The target was large ribosomal subunit protein uL5 from Chlamydia trachomatis serovar L2b: MSRLKKLYTEEIRKTLQDKFQYENVMQIPVLKKIVISMGLAEAAKDKNLFQAHLEELAVISGQKPLVTRAKNSIAGFKLREGQGIGAKVTLRGIRMYDFMDRFCNIVSPRIRDFRGFSCKGDGRGCYSLGLDDQQIFPEVDLDRVKRSQGMNITWVTTAQTDAECLTLLECMGLRFKKAQ

The starting design was a 69-residue minibinder: SIAKIFINAAYDLYDDGYIDKKIYEEAKKDLRENPGGSEDEYFEYLYRIIKEQDLDYLKDDIEEIVKLQ

Computed backbone of the complex, before any changes:
């Protein structure tokens, strides 16, 4: 089974219980899913570039992405209803834990001038961050990169507060500013 | 009830963007009208839905979604 899933089951749950003193085991936060998304509206008219970014997201996540499509024509973008304007992947289970492990231990150290992620949550038990460049992922073949492409990564947890969410993610390996 | 767990799982598929609202509402109705089904029958129902959407790769994800209900 995934190394990080095992670590969660054997150690992280106990750490969370000790810190937050939950009344029952169902209250202990768990990582539910990771959503990785790319905004590709500017690439929408270049079919080859759009497809290249889909392939990058697929290798980064280990899962086939969904194309996100425009609901309505958007003034100024020359986009038609139903045209592909982005891509997303929702990771759960073993793929989710494997991605988290790679991201925390391999990818985040490659971020230029990395000093930790922001501690700013949204109060819903989720945490999101933006990355500027897909090239920090070792799975991306640098010789085939046509354009720098950013993405948003969202961790959805069962936590009820930002403090619980950030503690869970920190225990799993994310480094936050002012974290020990 | 077991059927409610699977209705909630169908909602998560809709919320993730894998099925549209019409398919979700049909699944919700079908599951409500068959409250005595077994867990295996409900899994096979959701597997059929994702297979019809060309999403066979999500079969293990169905299990994870249900587990966290």
């Amino acid at each position: 089974m995934s190394r990080l899933k095992k670590l969660y089951t054997e150690e992280i749950r106990k750490t969370l219980q000790d810190k937050f003193q939950y009344e029952n085991v169902m209250q202990i936060p768990v990582l539910k899913k990771i959503v990785i998304s790319m905004g590709l509206a500017e690439a929408a008219k270049d079919k080859n570039l759009f497809q290249a970014h889909l392939e990058e997201l697929a290798v980064i996540s280990g899962q086939k992405p969904l194309v996100t499509r425009a609901k309505n024509s958007i003034a100024g973008f020359k986009l038609r209803e139903g045209q592909g304007i982005g891509a997303k992947v929702t990771l759960r289970g073993i793929r989710m834990y494997d991605f988290m492990d790679r991201f925390c231990n391999i990818v985040s150290p490659r971020i230029r001038d990395f000093r930790g992620f922001s501690c700013k949550g949204d109060g819903r038990g989720c945490y999101s961050l933006g990355l500027d460049d897909q090239q920090i992922f070792p799975e991306v073949d640098l010789d085939r990169v046509k354009r720098s492409q950013g993405m948003n990564i969202t961790w959805v947890t069962t936590a009820q507060t930002d403090a619980e969410c950030l503690t869970l993610l920190e225990c799993m390996g994310l480094r936050f500013k002012k974290a020990q | 009830s077991i059927a409610k767990i699977f209705i909630n799982a169908a909602y998560d598929l809709y919320d993730d963007g894998y099925i549209d609202k019409k398919i979700y509402e049909e699944a919700k109705k079908d599951l409500r009208e068959n409250p005595g089904g077994s867990e295996d029958e409900y899994f096979e129902y959701l597997y059929r839905i994702i297979k019809e959407q060309d999403l066979d790769y999500l079969k293990d994800d169905i299990e994870e979604i249900v587990k966290l209900q």

The site on the target was rich in basic residues. From the binder's first helix, Asp12 formed a salt bridge with target Lys32, and Asp16 paired with target Lys33 and Arg92. The binder's fourth helix lay against target Lys32, Arg92, Gly93 and Arg95, while its loop residues Tyr18 and Tyr57 rested on target Leu66 and Gln63, respectively. All structures and outcomes here were predicted by a model, not measured in an experiment.

## Trial 1: position 67

Replacing binder lysine 67 with glutamate was predicted to worsen binding. Lys67, in the fourth helix, sat near the like charge of target Lys5, so an acid might have seemed a better partner. However, the variant could not be placed on the target with confidence, and the contacts did not explain the loss.

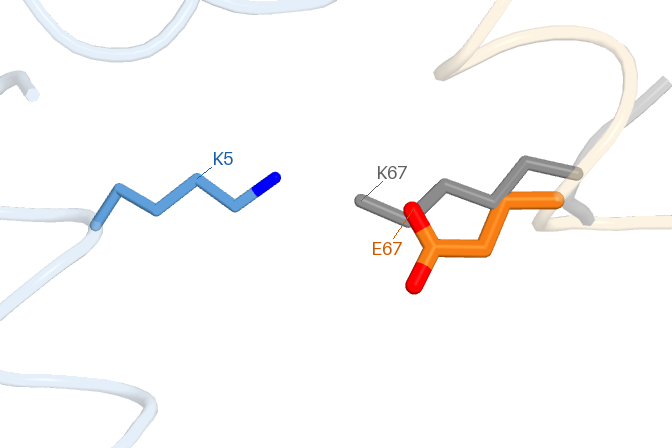
Lysine 67 to glutamate, with the old side chain in gray, the new one in orange and target Lys5 in blue. Each close-up shows one of several predicted models, with close polar atoms joined by dashes; the discussion ignores those that don't recur across predictions.

## Trial 2: position 68

With leucine 68 to isoleucine, predicted binding deteriorated sharply versus the running best, still the starting design. Leu68 had packed against target Lys32 from the fourth helix, and the variant had no reliable bound arrangement. Isoleucine branches closer to the backbone, which may have suited both the helix and that contact less well.

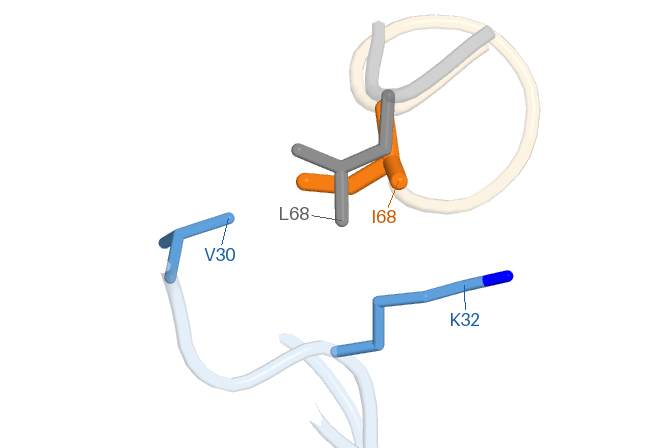
Leucine 68 to isoleucine, with target Val30 and Lys32.

## Trial 3: positions 18 and 61

Together, tyrosine 18 to tryptophan and aspartate 61 to tryptophan greatly weakened the modelled interaction. Tyr18 had rested on target Leu66, while Asp61, in the fourth helix, had touched target Arg92 and formed a salt bridge with target Arg95. No dependable complex emerged. Added bulk or the lost charge pair could have been responsible, but the two replacements could not be judged separately.

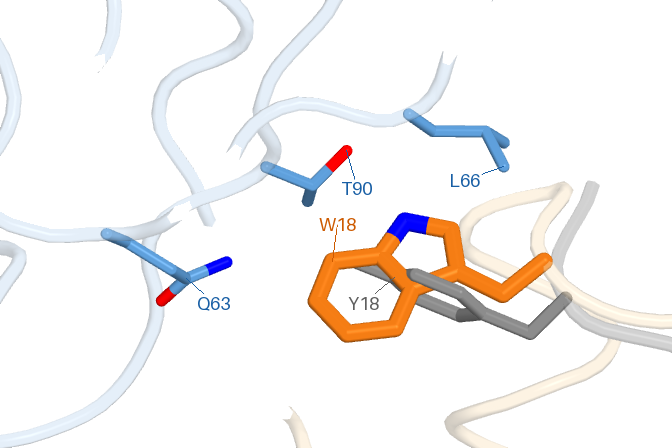
Tyrosine 18 to tryptophan, with target Gln63, Leu66 and Thr90.

## Trial 4: position 18

The takeaway for tyrosine 18 to histidine was that predicted binding deteriorated. The variant's placement was uncertain, but histidine's smaller, more polar ring may have been a poorer partner for the hydrophobic side chain of target Leu66.

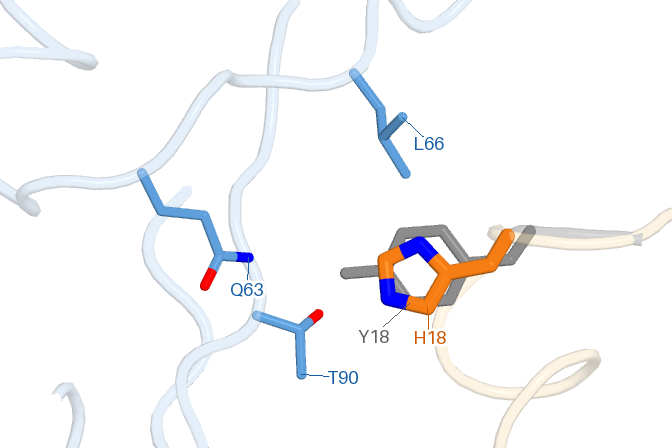
Tyrosine 18 to histidine, with target Gln63, Leu66 and Thr90.

## Trial 5: positions 58 and 64

The model suggested that leucine 58 to phenylalanine, combined with glutamate 64 to glycine, severely hindered recognition of the target. Leu58, in a loop, had only grazed target Gln63, and Glu64 had lain against target Gly93. The variant found no convincing position. Glycine may have loosened the fourth helix, though an effect of the larger loop residue could not be excluded.

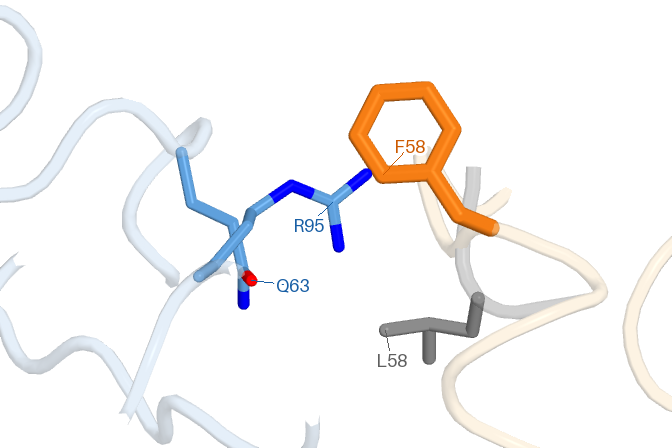
Leucine 58 to phenylalanine, overlaid on the earlier design's pose, with target Gln63 and Arg95.

## Trial 6: position 12

With the running best as the baseline, aspartate 12 to glutamate raised predicted affinity. This first-helix residue kept its salt bridge with target Lys32 and gained one with target Arg92. The extra methylene probably let the same negative charge reach both partners. This variant became the running best.

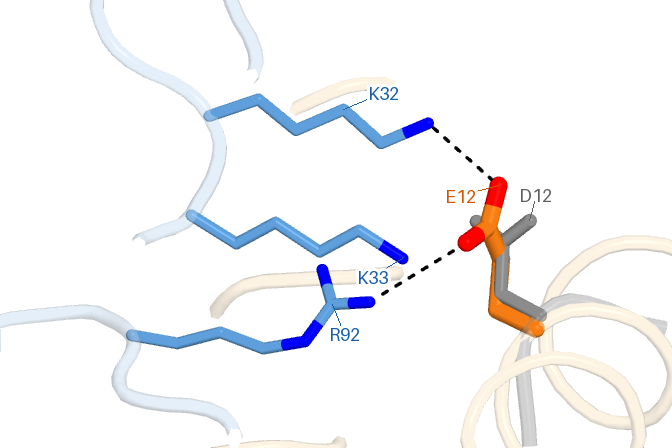
Aspartate 12 to glutamate, with target Lys32, Lys33 and Arg92.

## Trial 7: position 54

Next came aspartate 54 to leucine, which made computed binding much worse. Asp54 had no persistent contact with the target and the variant could not be positioned reliably, so the contacts offered no explanation. One possibility was that aspartate helped shape its loop, as it often does in turns.

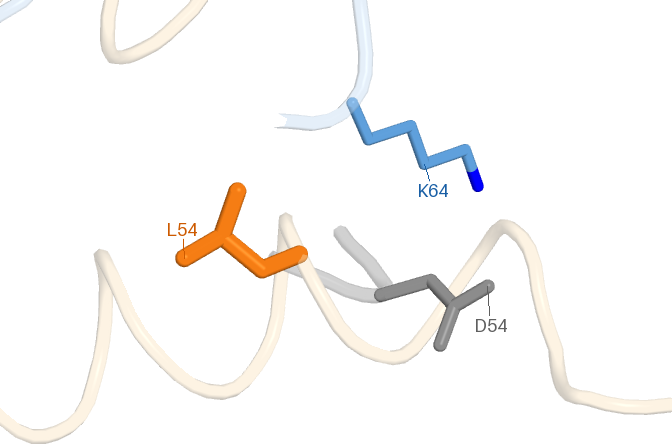
Aspartate 54 to leucine, overlaid on the earlier design's pose, with target Lys64.

## Trial 8: position 64

With glutamate 64 to tyrosine, predicted binding improved greatly over the running best. From the fourth helix, glutamate had touched only target Gly93. Tyrosine nestled against target Lys32, Arg92, Gly93, Met96 and Tyr97, and made hydrogen bonds to target Tyr97 and the backbone of target Leu31. Its ring appeared to fill an underused patch, where the aliphatic stems of basic side chains could also serve as packing surface.

Elsewhere, binder Leu68 gained contact with target Val30, and binder Tyr57 lost contact with target Lys64. Tyr64 was carried forward alongside Glu12.

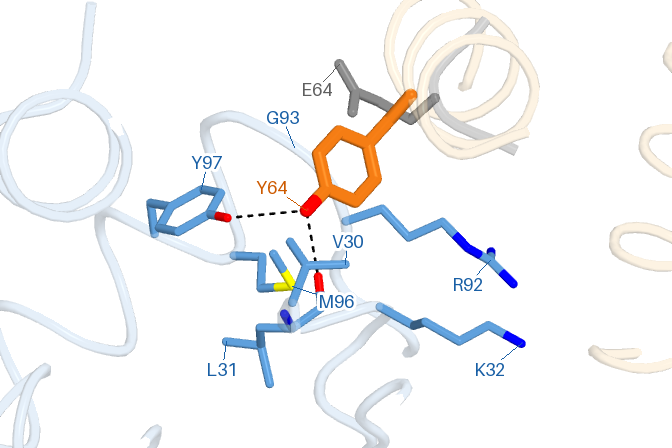
Glutamate 64 to tyrosine, with target Val30, Leu31, Lys32, Arg92, Gly93, Met96 and Tyr97.

## Trial 9: positions 49 and 67

The pairing of isoleucine 49 to valine with lysine 67 to glutamate strengthened the modelled interaction. Position 49, in the third helix, had no lasting target contact before or after. Glu67 turned the like-charge encounter with target Lys5 into a salt bridge, a plausible source of the gain. Still, it had fared worse alone in the starting design, and neither replacement was isolated in this newer background. Both joined the running best.

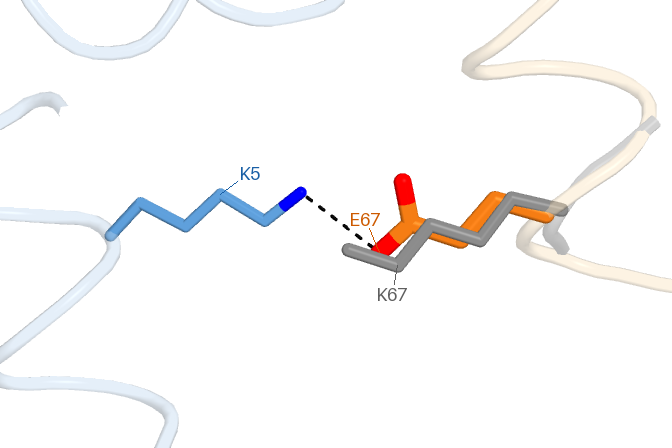
Lysine 67 to glutamate, with target Lys5.

## Trial 10: position 63

For glutamate 63 to lysine, the upshot was that predicted binding held steady. Neither side chain consistently engaged the target from this fourth-helix position, which probably explained why a charge reversal was tolerated. Glu63 was retained.

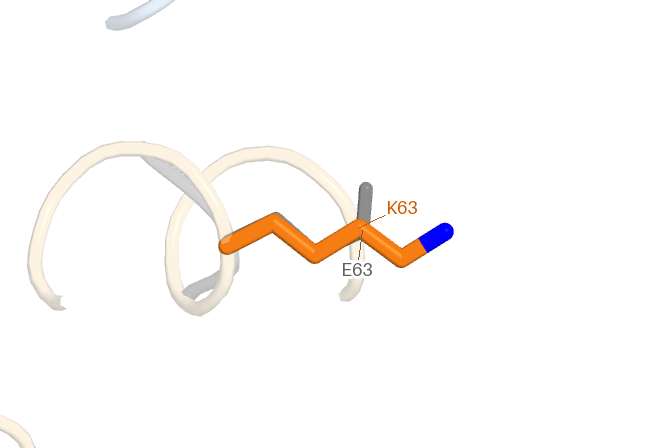
Glutamate 63 to lysine, with no target residue near enough to draw.

## Trial 11: position 62

The model suggested that isoleucine 62 to valine had little effect on recognition. This fourth-helix position made no stable target contact with either residue, and the binder apparently accommodated the smaller side chain. The running best was unchanged.

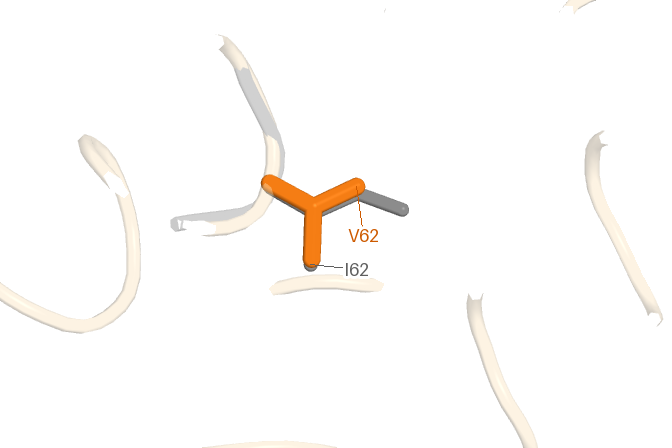
Isoleucine 62 to valine, with no target residue near enough to draw.

## Trial 12: position 8

Relative to the running best, asparagine 8 to arginine kept predicted affinity near baseline. Asn8, in the first helix, had no regular target partner, whereas arginine brought a positive charge close to target Lys32. Binder Asp61 meanwhile gained a salt bridge with target Arg92, perhaps offsetting the repulsion. The replacement was not kept.

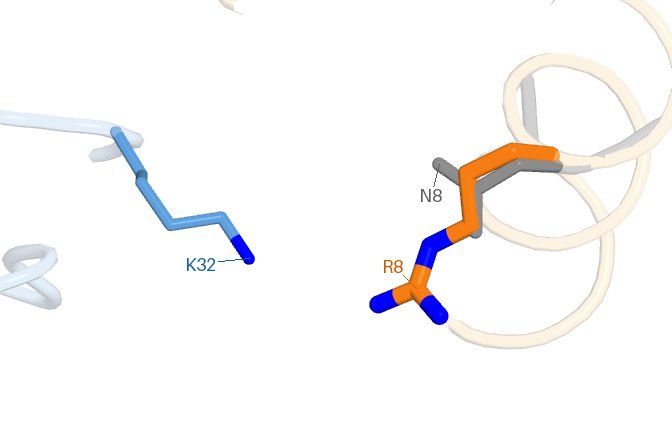
Asparagine 8 to arginine, with target Lys32.

## Trial 13: position 18

Next was tyrosine 18 to phenylalanine, which left computed binding about the same. In the running best, Tyr18 made hydrogen bonds to target Gln63 and the backbone of target Thr90. Phenylalanine lost these but still packed against target Leu66 and Thr90, while binder Asp60 gained packing against target Ile94 and a hydrogen bond to its backbone. The ring may have mattered more than the hydroxyl, or the new contacts may have compensated. Tyr18 stayed.

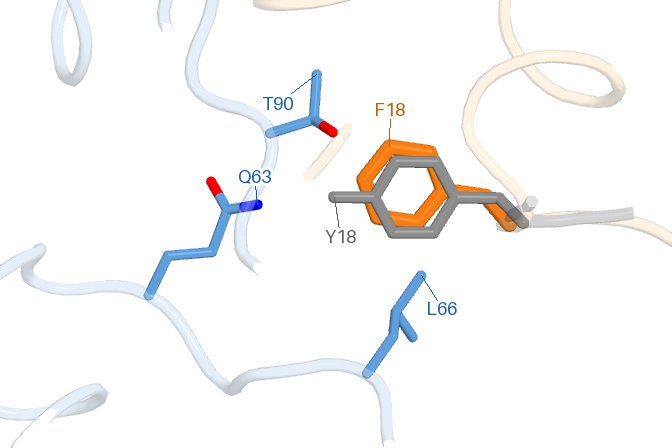
Tyrosine 18 to phenylalanine, with target Gln63, Leu66 and Thr90.

## Trial 14: position 69

With glutamine 69 to glycine, predicted binding held steady versus the running best. The binder's last residue had only brushed target Met26, so losing that touch presumably cost little. Gln69 was retained.

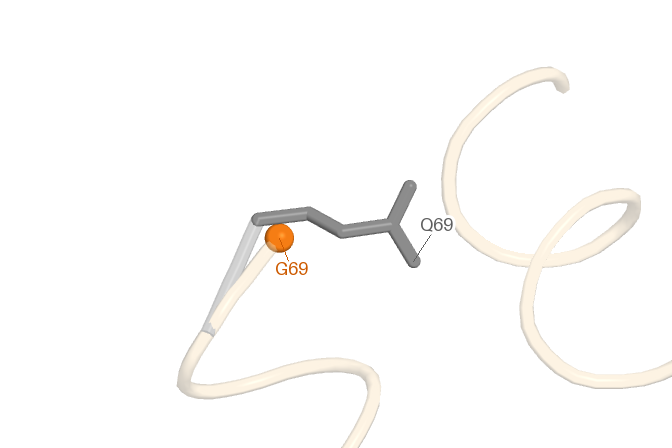
Glutamine 69 to glycine, with no target residue near enough to draw.

## Trial 15: position 57

The thing to know about tyrosine 57 to aspartate was that it weakened the predicted interaction. This loop residue kept the hydrogen bond from its backbone to target Arg95 but no longer packed against target Gln63. A new salt bridge between binder Asp61 and target Arg92 apparently did not make up for the missing ring. Tyr57 stayed.

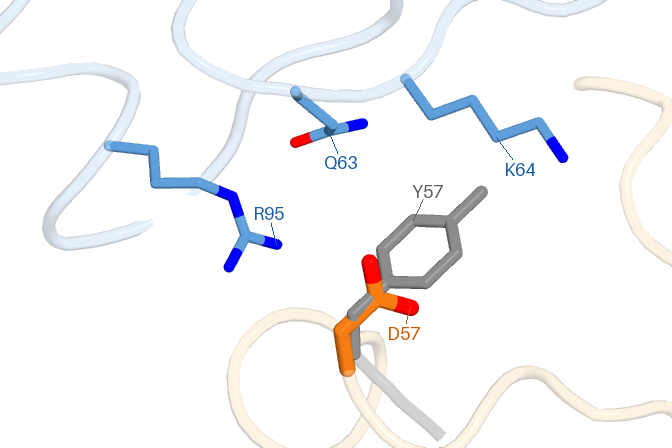
Tyrosine 57 to aspartate, with target Gln63, Lys64 and Arg95.

## The final design and what the target favored

The overall best came from trial 9 and was predicted to bind far better than the start. It carried aspartate 12 to glutamate, isoleucine 49 to valine, glutamate 64 to tyrosine and lysine 67 to glutamate, and its interface was modelled with confidence.

Its sequence was: SIAKIFINAAYELYDDGYIDKKIYEEAKKDLRENPGGSEDEYFEYLYRVIKEQDLDYLKDDIEYIVELQ

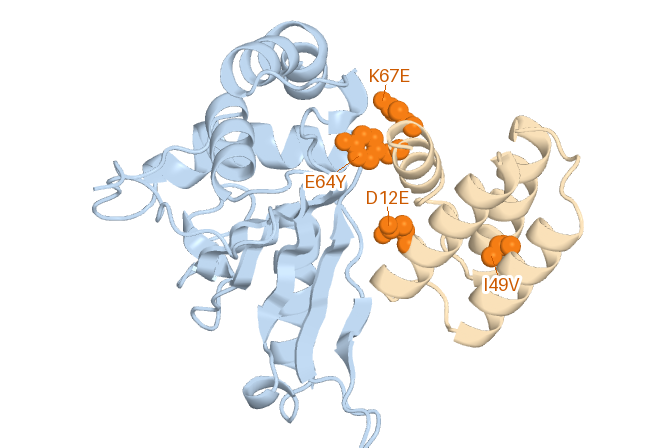
The final complex, with the target in pale blue, the binder in pale orange and the side chains that differ from the start as orange spheres.

The predictions favored acidic binder residues within reach of the target's basic side chains: Glu12 for target Lys32 and Arg92, Asp16 for target Lys33 and Arg92, and Asp61 for target Arg95. Binder Glu67 paired with target Lys5, but was favored only in a design that also held Glu12, Val49 and Tyr64.

The predictions also favored close packing among those charges. The largest gain came from tyrosine at binder position 64, which offered both a ring and hydrogen bonds. The rest of the binder's packing drew on tyrosine or phenylalanine at 18, tyrosine at 57, isoleucine at 65 and leucine at 68, while positions 8, 62, 63 and 69 tolerated the replacements tried. The modelled outcomes argued against histidine at 18, leucine at 54, aspartate at 57 and isoleucine at 68, as well as tryptophans at both 18 and 61, or phenylalanine at 58 together with glycine at 64.